Biochemist: The target is the copper chaperone PCu(A)C from Nevskia, and the binder is a nanobody, each numbered sequentially along its chain.

Target: MPSRLTAACLAFATLLPFAASAHDYTTGKMKVLHPWTDPTPAGTASAPLRLRIVEIQADDRLLAAETPVAARIEVIPAAGDAEPGIALINGQDLKLGDEDARGGARLRLHGINTQLFFGREYPLNLHFAKAGMVEAGLIISDPE

Starting nanobody: EVQLVESGGGLVQAGGSLRLSCVASGITVSSALLAWYRQPPGNERDWVATIVDDVIFYADSVKGRFTVSRDNAKNTLYLQMNSLEPEDTATYYCWDIRRNIWGQGTLVTVSS

Structure prediction before any mutation:
Amino acid sequence: MPSRLTAACLAFATLLPFAASAHDYTTGKMKVLHPWTDPTPAGTASAPLRLRIVEIQADDRLLAAETPVAARIEVIPAAGDAEPGIALINGQDLKLGDEDARGGARLRLHGINTQLFFGREYPLNLHFAKAGMVEAGLIISDPE
Amino acid sequence: EVQLVESGGGLVQAGGSLRLSCVASGITVSSALLAWYRQPPGNERDWVATIVDDVIFYADSVKGRFTVSRDNAKNTLYLQMNSLEPEDTATYYCWDIRRNIWGQGTLVTVSS
Repeated sequence: MPSRLTAACLAFATLLPFAASAHDYTTGKMKVLHPWTDPTPAGTASAPLRLRIVEIQADDRLLAAETPVAARIEVIPAAGDAEPGIALINGQDLKLGDEDARGGARLRLHGINTQLFFGREYPLNLHFAKAGMVEAGLIISDPE
Repeated sequence: EVQLVESGGGLVQAGGSLRLSCVASGITVSSALLAWYRQPPGNERDWVATIVDDVIFYADSVKGRFTVSRDNAKNTLYLQMNSLEPEDTATYYCWDIRRNIWGQGTLVTVSS
């Protein structure tokens, strides 16, 4: 059946290697790099969510995130930012990896519902004011 | 089941106004992450505005002319479009960002 699938042509269209860089997720306006968190023992309720966003081509805001392995993801604005979410500034890379509440913008998983083993990857959706939803992956990795 | 139904599109002269409605069911608009997008004929969808909580983000091309509001009793999101220009001609869509659910769209045609 074309099956609803067009063998060669569709296969080439899907060859766009979003997956060729397993932890890079692009929207045409930005690139989300390597979302990750620490391995956690059973019973751990909370963990940081770390990522970088690069090649930002327009101002935007990260407003929300979800993953099936946590009840919610807290989006913590930078100190002094009165608007919801975390600002993306055109031409300025963003790194979210700091657990410290000292005014750094950051993301935090809450209500973790499964043990997070090194090397596993789970779905992660990121929601931006302008770019909309970015379907990404959350890798479980050592902090090194 | 979540549904979004847009209405209020039509033909309007340049300089005129229209108000679009997006009636929601299966979600509560006051707590949803919602956006307006538009697709000009033969072109890609363009972002218009996003509302989260009580804060609204607008595209530069519509800022000052378009206003987003909502009526929680009617579970409806509005787009008030003033000072319309021919470049505003498009099908306008309401989008539930978190659920990735779009409405069917409503066509706005601005004549010169």

Structural biologist: Every structure and every effect on binding here comes from computation, not from experiment.

Biochemist: The first step changes the binder's phenylalanine 57 to leucine and arginine 98 to glutamate. What do the original residues touch?

Structural biologist: Phe57, in CDR2, rests against the target's Arg61, Leu63, Pro84 and Ala129. Arg98, in CDR3, forms a salt bridge with its Glu66 and lies against His127. The variant ranks far worse, with no reliable placement on the target. Glutamate probably repels Glu66, though either mutation could contribute.

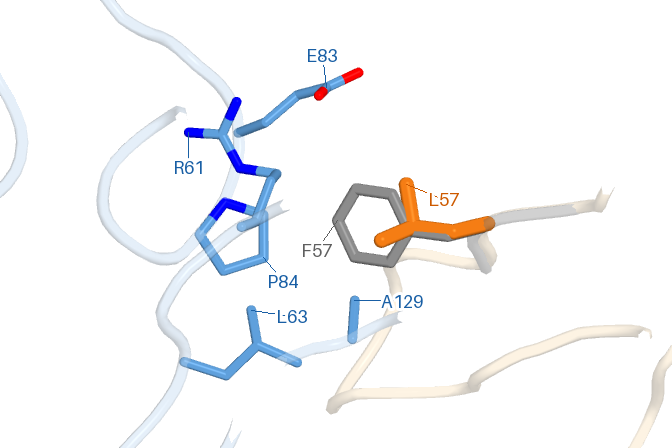
Phenylalanine 57 to leucine, overlaid on the earlier pose near the target's Arg61, Leu63 and Pro84, with the old side chain gray, the new one orange and target residues blue. Each close-up shows one of several predicted models, with close polar atoms joined by dashes; the text counts only contacts that most of the models share.

Biochemist: From the starting design again, what about phenylalanine 57 to leucine with isoleucine 97 to serine?

Structural biologist: Phe57 has those same contacts, and Ile97, in CDR3, touches the target's His127 and Gly132. The modelled interface improves greatly, making this the best design so far. Leu57 touches only Arg61, while Ser97 hydrogen-bonds to His127. A small polar group may suit that histidine, but the two mutations share the credit.

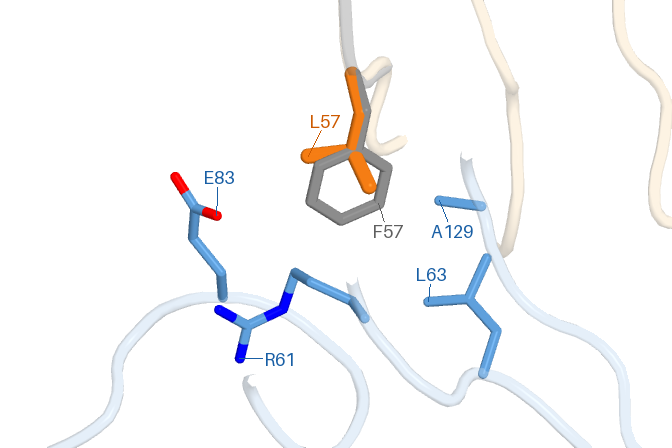
Phenylalanine 57 to leucine by the target's Arg61 and Leu63, with the old binder overlaid on the new pose.

Biochemist: Building on that, arginine 98 to threonine?

Structural biologist: Arg98 still contacts the target's Glu66 and His127. The variant ranks far worse and yields no trustworthy pose. Threonine is short and neutral, so losing the salt bridge is the likely cause.

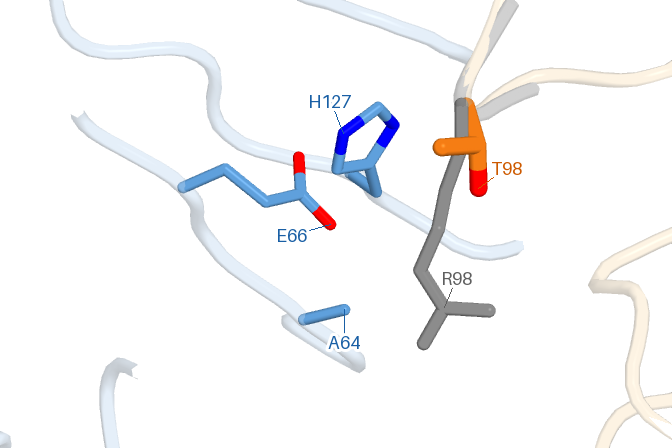
Arginine 98 to threonine, overlaid on the earlier pose beside the target's Glu66 and His127.

Biochemist: How does leucine 57 to glycine fare?

Structural biologist: Leu57 leans on the target's Arg61. The change is predicted to weaken binding greatly, and the complex cannot be placed with confidence. Glycine removes the side chain and may also loosen the CDR2 backbone.

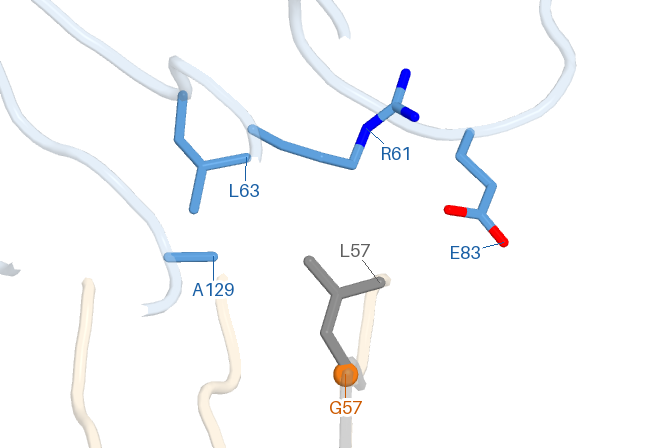
Leucine 57 to glycine, overlaid on the earlier pose near the target's Arg61 and Leu63.

Biochemist: Next come serine 31 to threonine and tryptophan 95 to tyrosine.

Structural biologist: Ser31, in CDR1, has no lasting contact with the target; Trp95, in CDR3, lies against its Gly132 and Met133. This ranks better, and both mutations are kept. Thr31 also stays clear of the target, while Tyr95 retains Gly132 and hydrogen-bonds to the Met133 backbone. That bond plausibly helps, although this step cannot separate the two changes.

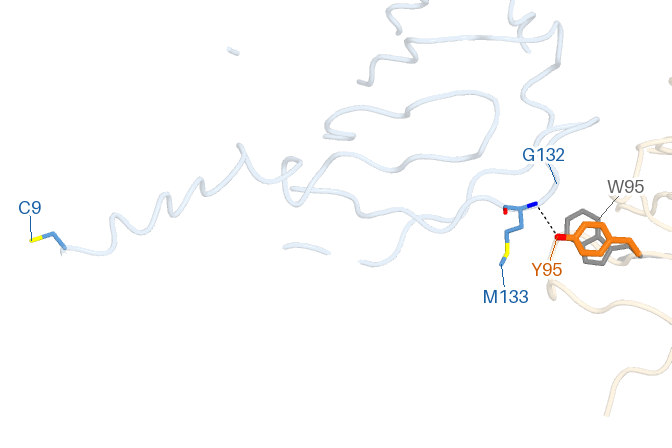
Tryptophan 95 to tyrosine beside the target's Gly132 and Met133.

Biochemist: And leucine 57 to glycine in this new background?

Structural biologist: Here Leu57 touches the target's Leu63. The modelled interface deteriorates sharply. Gly57 makes no consistent contact, again suggesting that this position needs a side chain, for packing or for holding CDR2 in shape.

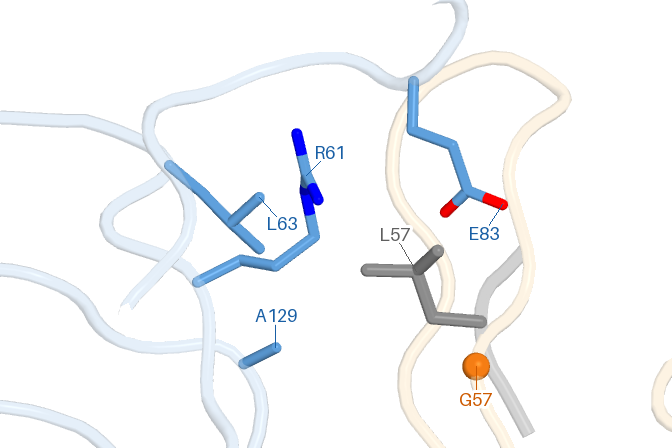
Leucine 57 to glycine near the target's Arg61 and Leu63.

Biochemist: What happens with arginine 99 to asparagine?

Structural biologist: Arg99, in CDR3, does not steadily touch the target. The mutation is predicted to strengthen binding and joins the best design so far. Asn99 makes no steady contact either, and the binder's Leu57 loses touch with the target's Leu63, so the contacts leave this gain unexplained.

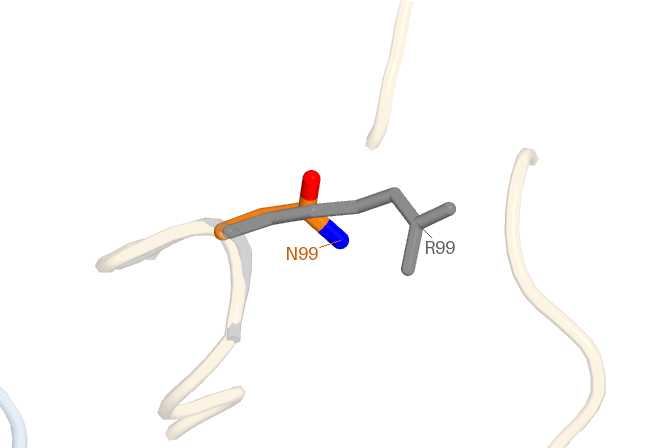
Arginine 99 to asparagine, with no target residue close enough to draw.

Biochemist: Serine 97 to proline?

Structural biologist: Ser97 sits against the target's His127 and hydrogen-bonds to it. Proline ranks far worse. It still touches His127, now bonding through its own backbone, but the binder's Leu33, Tyr37 and Thr50 lose their packing against His127, Lys130 and Ala129, respectively. Its rigid ring may distort CDR3 and unsettle the surrounding interface.

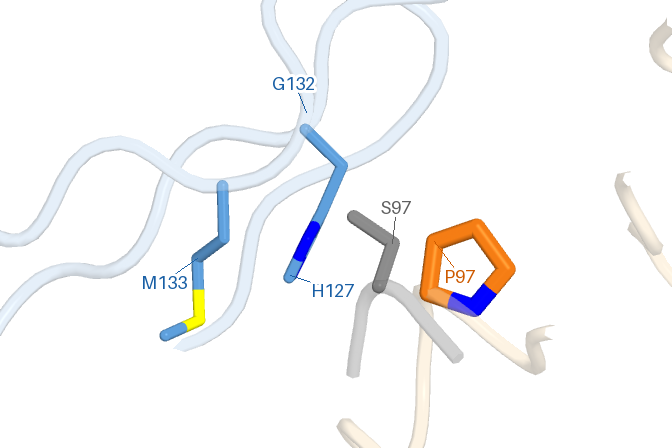
Serine 97 to proline near the target's His127, Gly132 and Met133.

Biochemist: Suppose we pair leucine 33 to isoleucine with serine 97 to threonine.

Structural biologist: Leu33, in CDR1, contacts the target's Leu63 and His127, and Ser97 bonds to that same histidine. The pair ranks worse. Ile33 keeps only Leu63; Thr97 touches His127 and Gly132 and bonds to His127 through its backbone. The binder's Val52 gains Pro84, while Tyr37 loses its packing on Lys130. Branching near the backbone may fit poorly around His127, but neither mutation can be singled out.

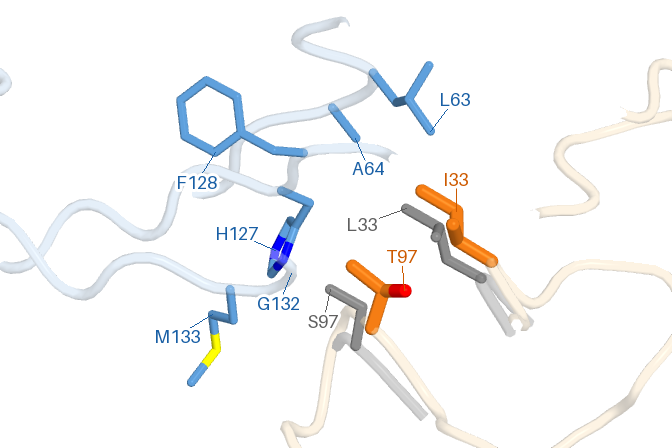
Leucine 33 to isoleucine and serine 97 to threonine around the target's Leu63, His127 and Gly132.

Biochemist: What does tyrosine 95 to tryptophan do, with Thr31 left in place?

Structural biologist: Tyr95 rests on the target's Gly132 and bonds to the Met133 backbone. With the reversal, the modelled interface deteriorates greatly. Trp95 touches both residues but lacks the hydrogen bond, and the binder's Leu57 regaining Leu63 does not compensate. This isolates tyrosine's value, which probably comes from its hydroxyl.

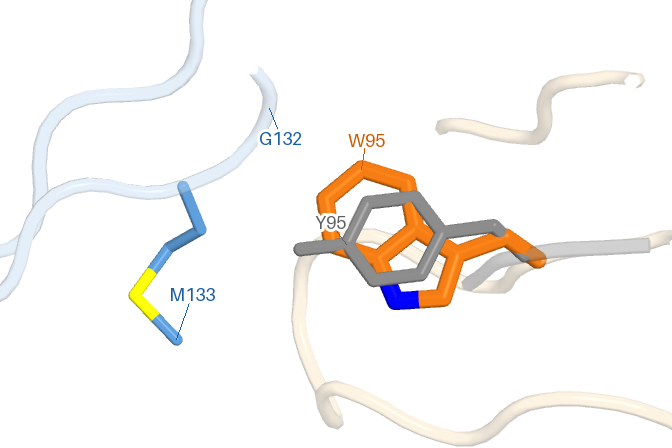
Tyrosine 95 to tryptophan beside the target's Gly132 and Met133.

Biochemist: Now arginine 98 to glutamate by itself?

Structural biologist: Arg98 pairs with the target's Glu66 and lies along His127. This ranks far worse, with no dependable pose. The charge reversal is harmful alone, presumably because attraction to Glu66 becomes repulsion.

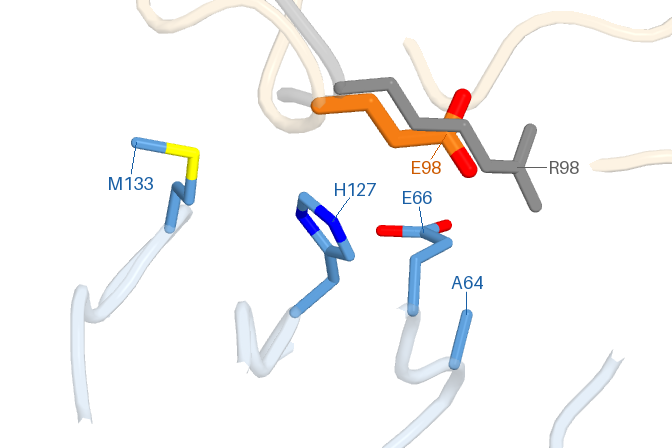
Arginine 98 to glutamate, overlaid on the earlier pose near the target's Glu66 and His127.

Biochemist: And arginine 98 to serine?

Structural biologist: Starting from those same Glu66 and His127 contacts, it is predicted to weaken binding greatly. Ser98 finds no lasting partner, and the nanobody shifts on the target. Since neutral replacements also fare badly, arginine's charge and reach appear to anchor the pose.

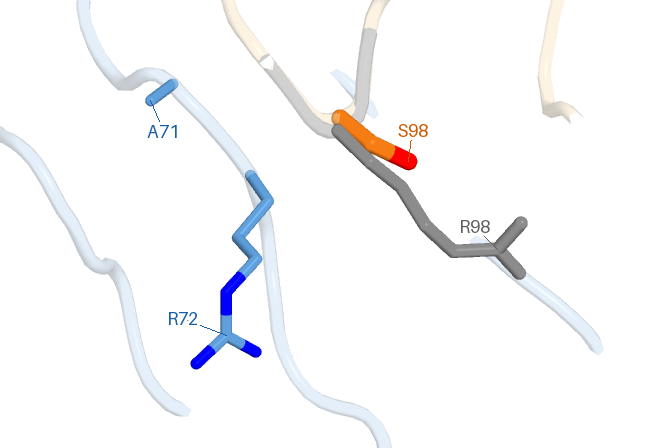
Arginine 98 to serine near the target's Ala71 and Arg72, with the old binder overlaid on the new pose.

Biochemist: Where does serine 97 to tyrosine land?

Structural biologist: Ser97 contacts just the target's His127. Tyrosine ranks about the same, so serine stays. Tyr97 reaches Leu63, His127, Ala129 and Gly132, bonding to His127 through its own backbone and also to the Ala129 backbone. The binder's Tyr37 gains a bond to that backbone, Thr50 gains Leu63 and Val52 gains Pro84. However, Trp47 and Thr50 lose their bonds to Ala129, and Leu33 loses His127. Gains and losses seem to cancel.

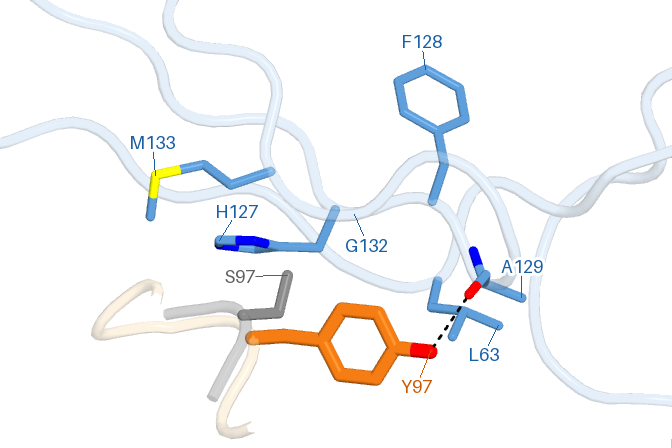
Serine 97 to tyrosine among the target's Leu63, His127, Ala129 and Gly132.

Biochemist: What about valine 55 to methionine?

Structural biologist: Val55, in CDR2, touches the target's Pro84. Predicted binding is essentially unchanged, and valine remains. Met55 keeps that contact, the binder's Val52 and Leu57 also reach Pro84, and Leu57 touches Glu83. This loop seems to accept either nonpolar side chain without rewarding extra packing.

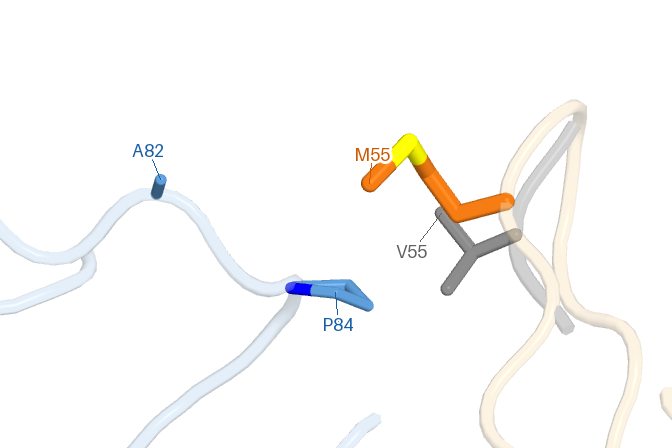
Valine 55 to methionine beside the target's Ala82 and Pro84.

Biochemist: Asparagine 100 to lysine?

Structural biologist: Asn100, in CDR3, lies against the target's Met133. The variant ranks worse. Lys100 keeps Met133 and adds a salt bridge with Glu135, while the target's Leu63 trades the binder's Leu33 for Leu57. The new charge pair may not repay the cost of restraining a flexible lysine and displacing water.

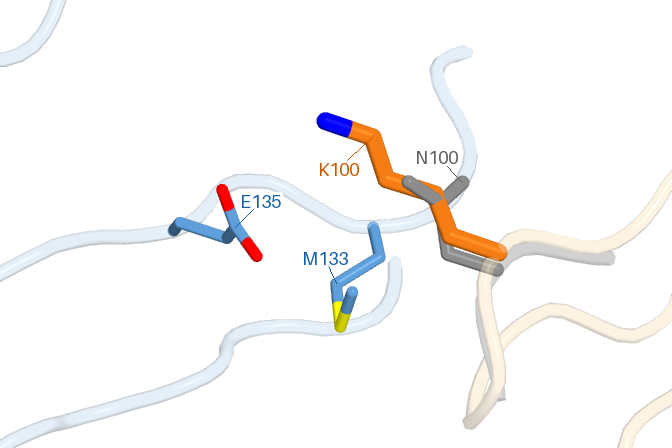
Asparagine 100 to lysine near the target's Met133 and Glu135.

Biochemist: How about valine 52 to leucine together with serine 97 to arginine?

Structural biologist: Val52, in CDR2, contacts the target's Leu63, and Ser97 bonds to His127. The combination ranks far worse, and no convincing pose emerges. Size alone at 97 is an unlikely explanation, since tyrosine fits. A buried charge there or crowding at 52 could be responsible.

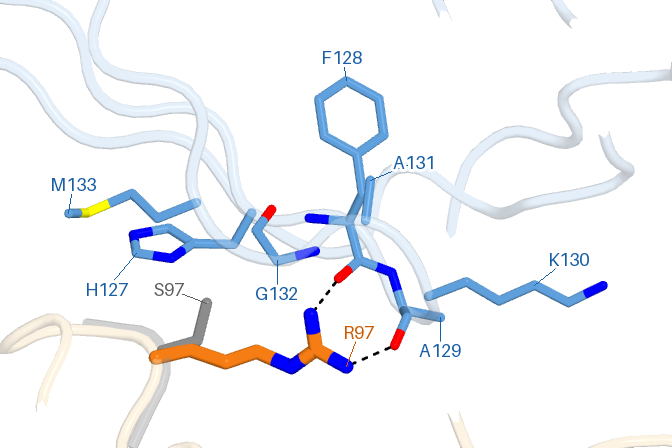
Serine 97 to arginine near the target's His127, Ala129 and Gly132.

Biochemist: Which design is best overall?

Structural biologist: The one carrying Thr31, Leu57, Tyr95, Ser97 and Asn99. It ranks far better than the start, and its predicted interface is confident.

Final nanobody: EVQLVESGGGLVQAGGSLRLSCVASGITVSTALLAWYRQPPGNERDWVATIVDDVILYADSVKGRFTVSRDNAKNTLYLQMNSLEPEDTATYYCYDSRNNIWGQGTLVTVSS

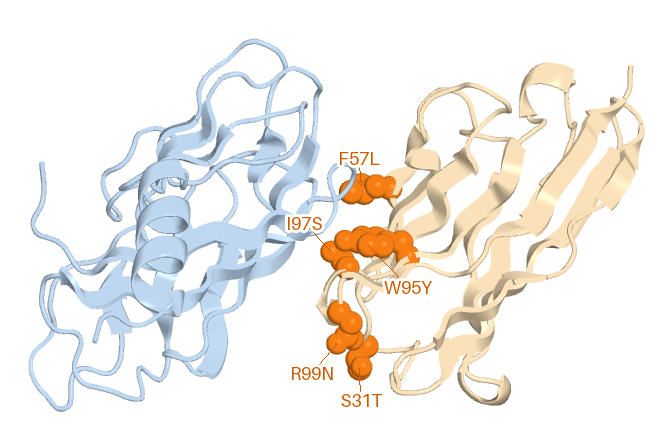
The final complex, with the target pale blue, the binder pale orange and side chains differing from the start as orange spheres.

Biochemist: So what does this target want from a binder?

Structural biologist: The predictions favor a long, positive side chain, arginine, at binder position 98 to meet the target's Glu66, and tyrosine at 95 to bond to the Met133 backbone. Against His127 they favor serine at 97, with tyrosine about equal. The binder's Tyr37, Trp47 and Thr50 hydrogen-bond to the backbone of the target's Ala129 and Lys130, though none is varied here. Nonpolar Leu33, Val52 and Val55 cover the target's Leu63 and Pro84. Asparagine is preferred to arginine at 99 and to lysine at 100.

The predictions argue against short or acidic residues at 98, proline at 97, tryptophan at 95 and glycine at 57, even though Leu57 ends with no steady target contact. Additional contacts alone do not make the modelled interface better, particularly when they displace existing ones.